Redesigning a helical minibinder against the nucleoid-associated protein PHZ_c0369

The surface that the binder covered on PHZ_c0369, a nucleoid-associated protein from Alphaproteobacteria, ran along the target's N-terminal helix and took in a short loop, a later helix and the C-terminal tail. It was rich in methionine and leucine, with glutamines among them. The binder had 72 residues and two helices. All structures and outcomes came from computation, and none from experiment.

Target sequence: MKDLNSLMKQAQAMQQKLADAQGRIAEMEVEGTSGGGMVKLVLKGTGELARVDLDESLMAPGEGEVVADLIVAAHADAKRKLDEKQAEVMREAAGPFAGMPGMPKLF

Starting binder sequence: SRRDDRAAERELMRAVRLFLLGFMAFQRVRRRLARRGGDGDRRLAVRVAKRRTQFYQRAFQRPIRRVQRSLQ

Here is the predicted structure of the unmutated complex.
């Protein structure tokens, strides 16, 4: 038999790590990019858009629609990266329980 | 005994499953709230998630204590 005491300690550790995960996720920052790096932006784990950096070439008159499209694309890239980081934090917190039969998929 | 250990293990795994299900459902609510609005709504969603997680932590302790007693 697997050590039941060890399983119980792992379950308690999982509970604590999942409780702590909220703060870790909220503090995350990810960079999204588009247009080969002409747009870079930083998205926080709370959903806040913290920073947008535009390449000088995008500052020309008439580029507004292009800039807008590139910002949308960079945000999508940042969102994907954030979701990946969030899934990793949750997987690490769930530990050995994440892959067990009958357990819900956290990510 | 081996029979008692298996019963305790099943109770533990059930408690883990219920905790994870509750946590997931709550995270879904938190994400919905965060998507709706500005900074106020995002901060509210974080507070709600934190308080609900604390609530589930306390609810999880009862099954754990039952398992601990059955090991003695």
């Amino acid at each position: 038999m697997k050590d039941l005491n060890s399983l119980m300690k792992q379950a308690q550790a999982m509970q604590q790590k999942l409780a702590d995960a909220q703060g870790r996720i909220a503090e995350m920052e990810v960079e999204g990019t588009s247009g080969g790096g002409m747009v870079k932006l930083v998205l926080k784990g709370t959903g806040e858009l913290a920073r947008v950096d535009l390449d000088e070439s995008l500052m020309a008159p008439g580029e507004g629609e292009v800039v807008a499209d590139l910002i949308v694309a960079a945000h999508a890239d940042a969102k994907r990266k954030l979701d990946e980081k969030q899934a990793e934090v949750m997987r690490e917190a769930a530990g050995p329980f994440a892959g067990m039969p009958g357990m819900p998929k956290l990510f | 005994s081996r029979r008692d250990d298996r019963a305790a293990e099943r109770e533990l795994m059930r408690a883990v499953r219920l905790f994870l299900l509750g946590f997931m459902a709550f995270q879904r609510v938190r994400r919905r709230l965060a998507r709706r609005g500005g900074d106020g709504d995002r901060r509210l969603a974080v507070r709600v998630a934190k308080r609900r997680t604390q609530f589930y932590q306390r609810a999880f302790q009862r099954p754990i204590r039952r398992v601990q007693r059955s090991l003695q």

Each trial mutated the best design so far and was compared with it. Mutated residues always belong to the binder, and the residues they touch belong to the target.

Trial 1. The mutations E9K, L12Y and L71W altered the starting design where Glu9 touched the target's Leu7, Leu12 touched Leu7 and Met8, and Leu71 touched Leu4 and Met8. Together they were predicted to weaken binding. No reliable complex emerged, so their effects could not be traced, although two aromatic rings may have crowded this aliphatic patch.

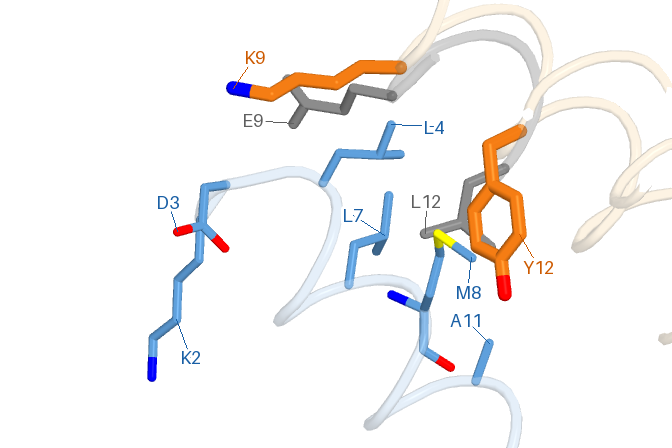
L12Y and E9K near the target's Leu4, Leu7 and Met8, with old side chains in gray, new ones in orange and target residues in blue. These views use one predicted model apiece and draw its polar contacts as dashes; the text goes by what most predictions agree on, which may be fewer bonds.

Trial 2. Q27L, T53F and Q57L replaced Gln27, which hydrogen-bonded to the target's Gln22, and Thr53 and Gln57, which lay against Ala19 and Gln15. The set was predicted to strengthen binding and was carried forward. Leu27 met Gln86, Leu57 rested on Gln15 and hydrogen-bonded to it through its own backbone, and Phe53 found no lasting partner. The binder's Phe26 and Arg30 now engaged Gln22. Added nonpolar surface and this rearrangement probably outweighed a few contacts lost elsewhere.

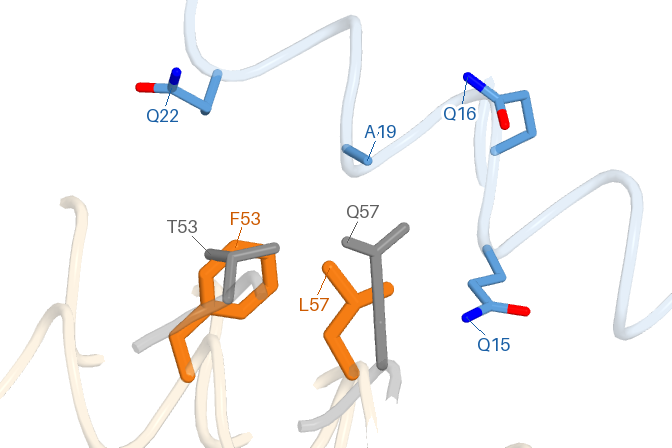
Q57L and T53F beside the target's Gln15, Ala19 and Gln22.

Trial 3. M13W and R31Y came next. Met13 lay on the target's Phe97, while Arg31 formed a salt bridge with Asp83, hydrogen-bonded to Gln86 and touched Leu82, close to the like charge of Lys79. The pair was expected to hurt binding badly, and the binder could not be placed with confidence. Either bulky ring might have fitted poorly.

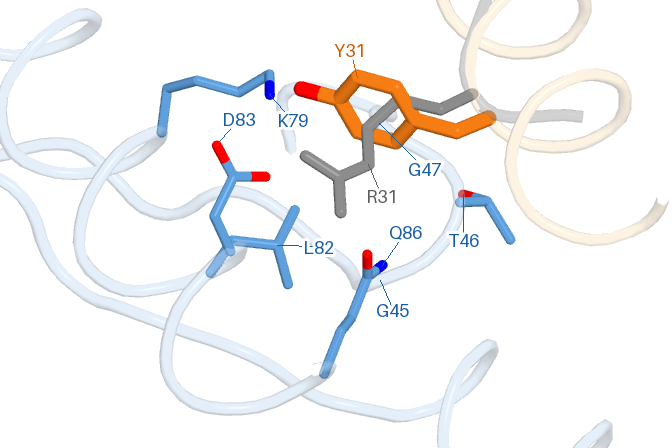
R31Y near the target's Lys79, Leu82, Asp83 and Gln86.

Trial 4. F23S and R31K changed the same arginine along with Phe23, which sat among the target's Leu18, Gln22, Ile25 and Met90. Binding was predicted to be impaired. Lys31 preserved the salt bridge to Asp83 and the hydrogen bond to Gln86, but Ser23 only grazed its neighbors. The likelier cost was therefore the ring, since serine cannot fill such a large, mostly nonpolar site.

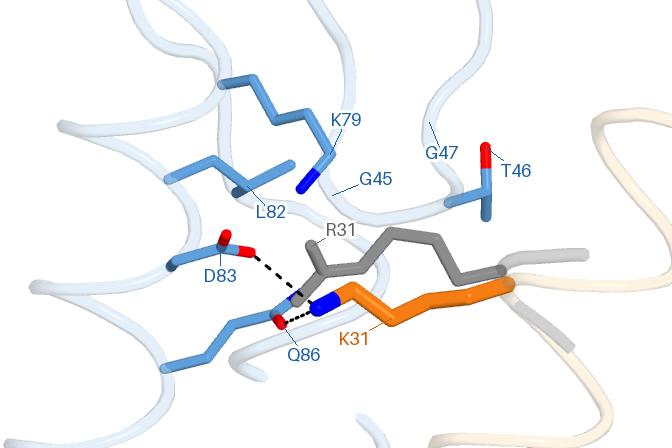
R31K beside the target's Lys79, Asp83 and Gln86.

Trial 5. R31W and L71W put tryptophan in place of Arg31, the partner of the target's Asp83, and Leu71, now against Leu4 and Asn5. This was predicted to weaken binding greatly. The model gave no dependable arrangement, leaving it unclear whether either site had room for so large a ring.

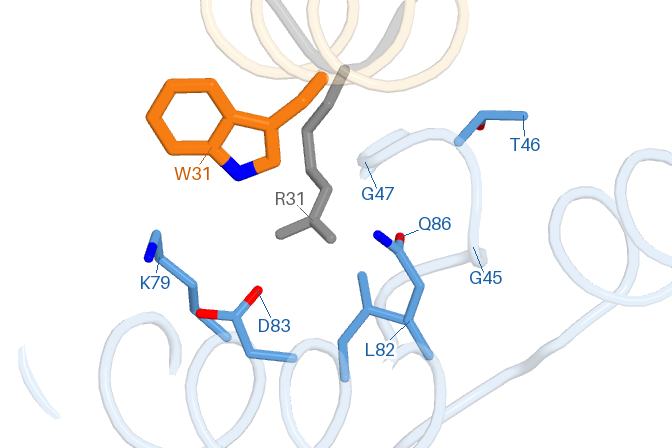
R31W, overlaid on the earlier design's pose, near the target's Lys79, Leu82 and Asp83.

Trial 6. M24K, F26L and R31M replaced Met24, on the target's Pro104 and Leu106, Phe26, on Gln22, and Arg31, paired with Asp83. The combination was expected to hurt binding. With the binder's placement uncertain, no contacts were available to explain why.

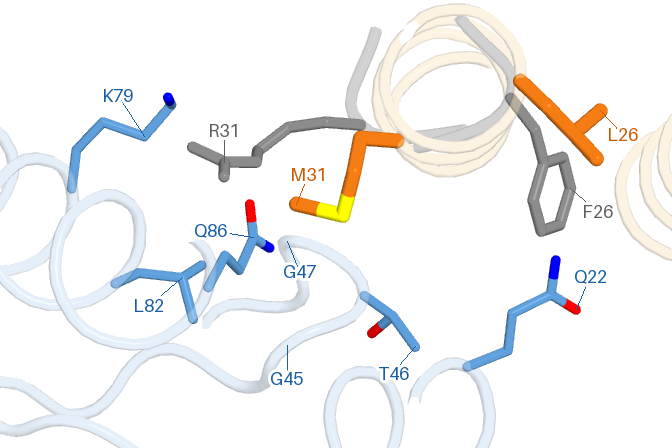
R31M and F26L with the target's Gln22, Lys79, Leu82 and Gln86.

Trial 7. L21V, R31F and F60Y involved Leu21, on the target's Pro104, Arg31 again, and Phe60, on Ala11 and Gln15. Weaker binding was predicted. Val21 still touched Pro104, and Tyr60 hydrogen-bonded to the backbone of Ala11. Phe31 lay on Ile25, Ala26 and Thr46, away from the helix that arginine had reached. Leaving that helix may have cost more than the new contacts returned.

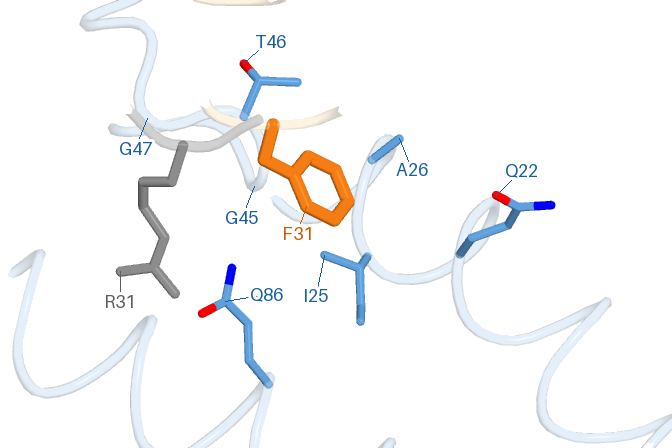
R31F near the target's Ile25, Ala26 and Thr46.

Trial 8. L12M, R17V and I64V altered Leu12, against the target's Leu7, Met8 and Ala11, Arg17, against Met103, and Ile64, against Met8 and Gln12. They were predicted to impair binding severely, and no trustworthy complex resulted. Valine is shorter than either residue it replaced and favors helices less, which could have loosened the fit.

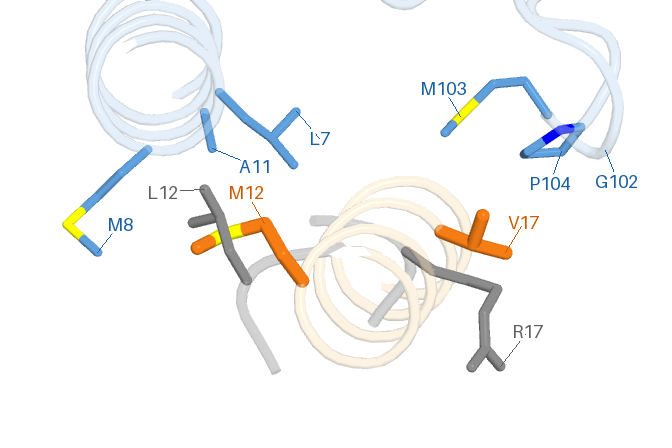
L12M and R17V near the target's Leu7, Met8, Ala11 and Met103.

Trial 9. L12M, R35V and I64L revisited the two positions flanking the target's Met8 and changed Arg35, a loop residue with no stable partner. These mutations were predicted to weaken binding, again without a well-defined complex. The substitutions at 12 and 64 were conservative, so shape might have mattered there as well as hydrophobicity, but the loop change could not be excluded.

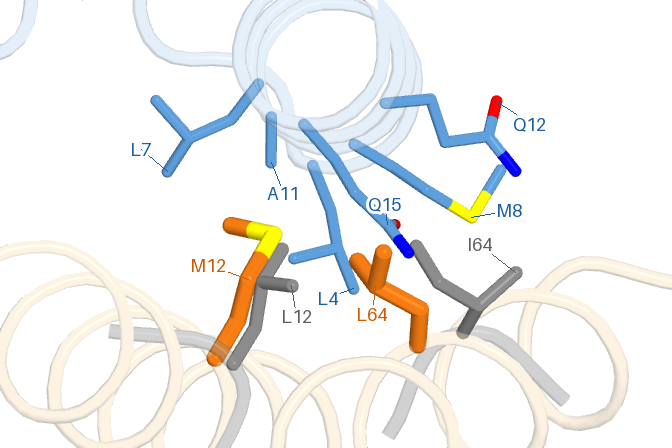
L12M and I64L around the target's Leu7, Met8 and Gln12.

Trial 10. V16E and R17Y replaced Val16, nestled among the target's Met14, Phe97 and Met103, and Arg17, also on Met103. The pair was expected to hurt binding greatly. The binder took no reliable position, plausibly because burying a carboxylate among nonpolar side chains is costly, though tyrosine may have contributed.

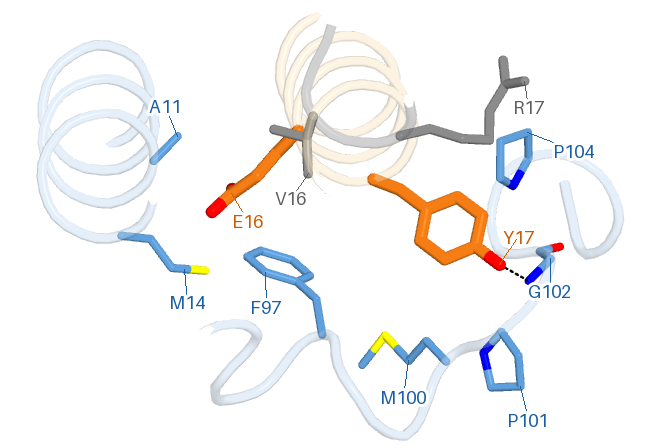
V16E and R17Y near the target's Met14, Phe97 and Pro104.

Trial 11. D5N, E9P and R17A changed Asp5, on the target's Leu4, Glu9, on Met1, Leu4 and Leu7, and Arg17, on Met103. Predicted binding was much weaker, and the complex was poorly defined. Proline lacks the backbone NH that a helix needs and may have distorted the binder's first helix, while alanine offered less reach toward Met103.

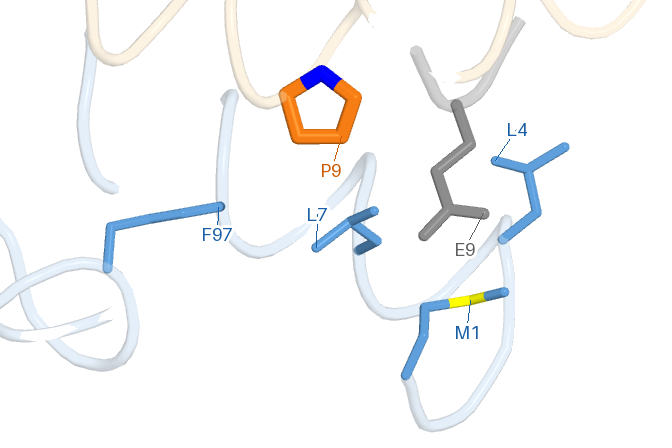
E9P, overlaid on the earlier design's pose, beside the target's Met1, Leu4 and Leu7.

Trial 12. E9Q and A34D removed the charge from Glu9, at the target's N terminus, and added one at Ala34, which brushed Thr46, Gly47 and Glu48. The changes were predicted to impair binding. Gln9 kept Leu4 and Leu7 but lost Met1, Asp34 made only faint contact, and the binder's Arg30 lost its hydrogen bonds to Gln22. An aspartate near the target's Glu48 may also have been repelled.

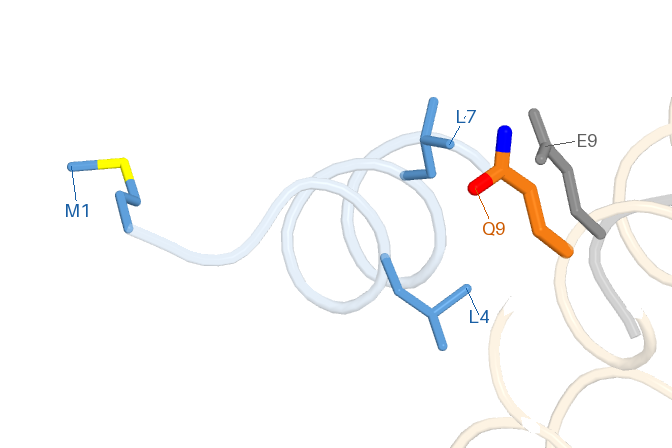
E9Q beside the target's Met1, Leu4 and Leu7.

Trial 13. E9R, L27A and R35D replaced Glu9, on the target's Met1, Leu4 and Leu7, Leu27, on Gln86, and the unengaged Arg35. They were expected to hurt binding. Arg9 hydrogen-bonded to the backbone of Lys2, and Asp35 formed a salt bridge with Lys79, but Ala27 scarcely reached Gln86 or Met90, and the binder's Arg30 traded Gln22 for Gln86. Exposed polar contacts apparently did not make up for lost packing.

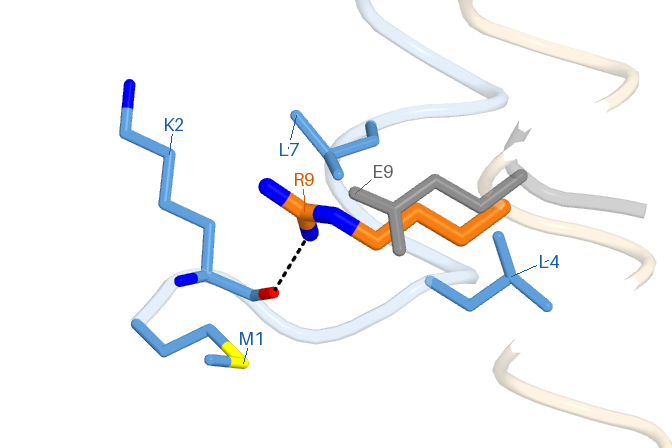
E9R near the target's Lys2, Leu4 and Leu7.

Trial 14. E9R was combined with L20R and F23M. Glu9 lay at the target's N terminus, Leu20 on Met14 and Pro104, and Phe23 in the site lined by Leu18, Ile25 and Met90. The result was predicted to weaken binding sharply, with no convincing placement of the binder. A charge at 20 and loss of the ring at 23 could each have disrupted the nonpolar center.

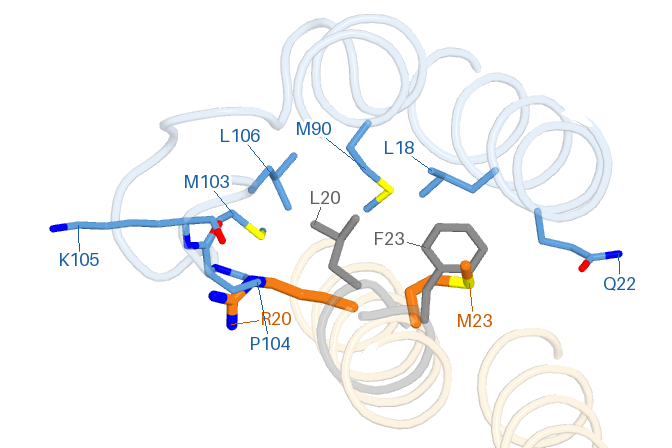
F23M and L20R, overlaid on the earlier design's pose, near the target's Leu18, Met90 and Pro104.

Trial 15. F19T, M24K and F26L replaced Phe19, on the target's Met14, Gln15 and Leu18, Met24, on Pro104 and Leu106, and Phe26, on Gln22. The set was predicted to improve binding and became the best design so far. Thr19 touched only Met14, Lys24 hydrogen-bonded to the backbone of Lys105, and Leu26 stayed on Gln22. The binder's Leu20 gained the target's Ala94, and Phe23 gained Ala21 while losing Gln22. Smaller side chains perhaps let the helix settle differently, though no single mutation could be credited.

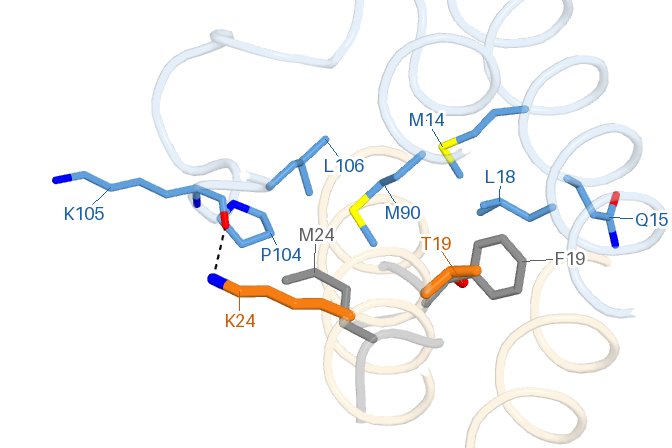
M24K and F19T with the target's Met14, Leu18 and Lys105.

Trial 16. L21Q and R31M changed Leu21, on the target's Pro104, and Arg31, which touched Gln86 and was still paired with Asp83. The pair was expected to help binding and was kept. Gln21 remained on Pro104, while Met31 gave up the salt bridge and lay on Lys79 and Leu82. An uncharged, flexible chain may suit that leucine and the hydrocarbon stem of the lysine. M24K, F26L and R31M, unfavorable together in trial 6, were now all present, so their effect seemed to depend on positions 19 or 21.

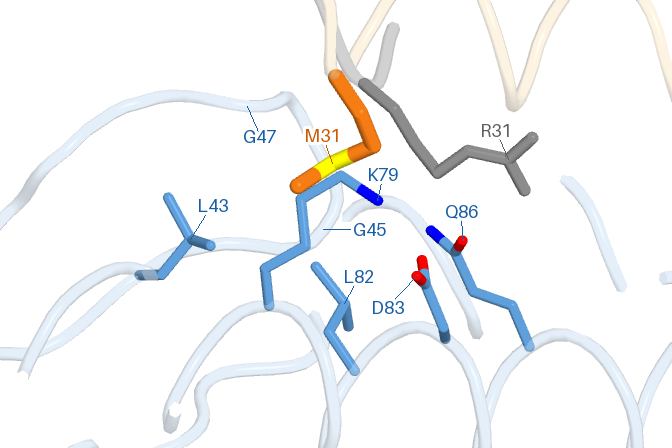
R31M beside the target's Lys79, Leu82 and Asp83.

Trial 17. D5E and E9R lengthened Asp5, on the target's Leu4, and reversed the charge of Glu9, on Leu4 and Leu7. Binding was predicted to weaken. Both new residues kept the same partners, so the contacts did not explain the result.

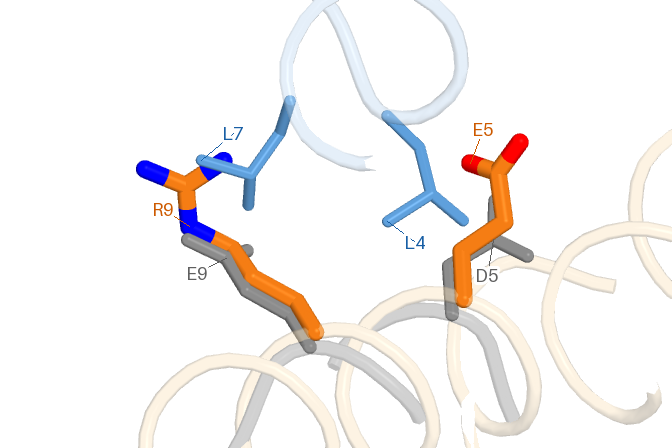
E9R and D5E next to the target's Leu4 and Leu7.

Trial 18. A8L, E9R and F60L altered Ala8, which had no regular contact, Glu9, on the target's Leu4 and Leu7, and Phe60, across Ala11, Met14 and Gln15. They were predicted to impair binding greatly, and no credible complex formed in the model. Leucine may have been too small to replace the ring at 60, but the other mutations could share the responsibility.

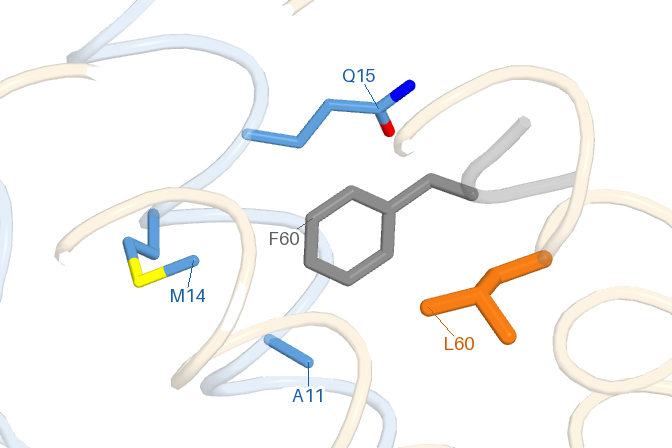
F60L, overlaid on the earlier design's pose, near the target's Ala11, Met14 and Gln15.

The best design overall came from trial 16 and carried F19T, L21Q, M24K, F26L, Q27L, R31M, T53F and Q57L. Its interface was modeled with confidence, and it was predicted to bind far better than the starting design.

Final binder sequence: SRRDDRAAERELMRAVRLTLQGFKALLRVRMRLARRGGDGDRRLAVRVAKRRFQFYLRAFQRPIRRVQRSLQ

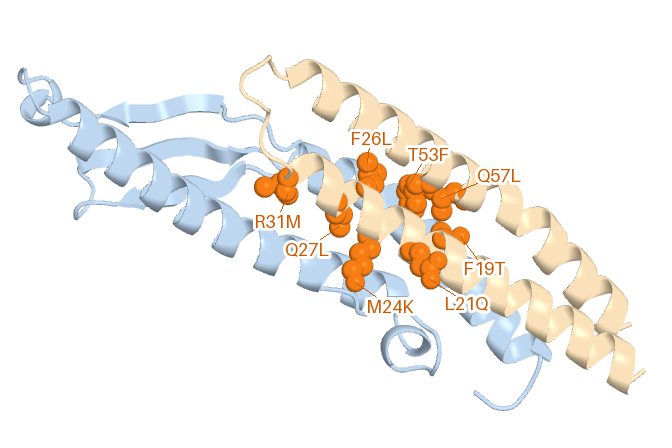
The final complex, with the target in pale blue, the binder in pale orange and side chains that differ from the start as orange spheres.

The predictions favored a largely nonpolar binding face, although mutations were always tested in groups and each preference was therefore an inference. On the binder's first helix, the interface rested on aliphatic Leu12 against the target's Leu7 and Met8, compact Val16 among Met14, Phe97 and Met103, Leu20 between Met14 and the tail, and the ring of Phe23 among Leu18, Ile25 and Met90. On the second, Phe53, Leu57, Phe60, Ile64 and Leu71 covered the target's N-terminal helix from Gln22 back to Leu4.

Around this core, the predictions favored glutamate at binder position 9, the long arginine at 17 and leucine at 27. Alongside threonine at 19 and glutamine at 21, they also favored lysine at 24, reaching the tail's backbone, leucine at 26, and methionine at 31, against the target's Lys79 and Leu82. They disfavored designs with a charge at 16 or 20, proline in the first helix, smaller residues at 23, 27 or 60, or large rings at 12, 13, 31 or 71. A new hydrogen bond or salt bridge at the rim was not in itself enough to improve predicted binding.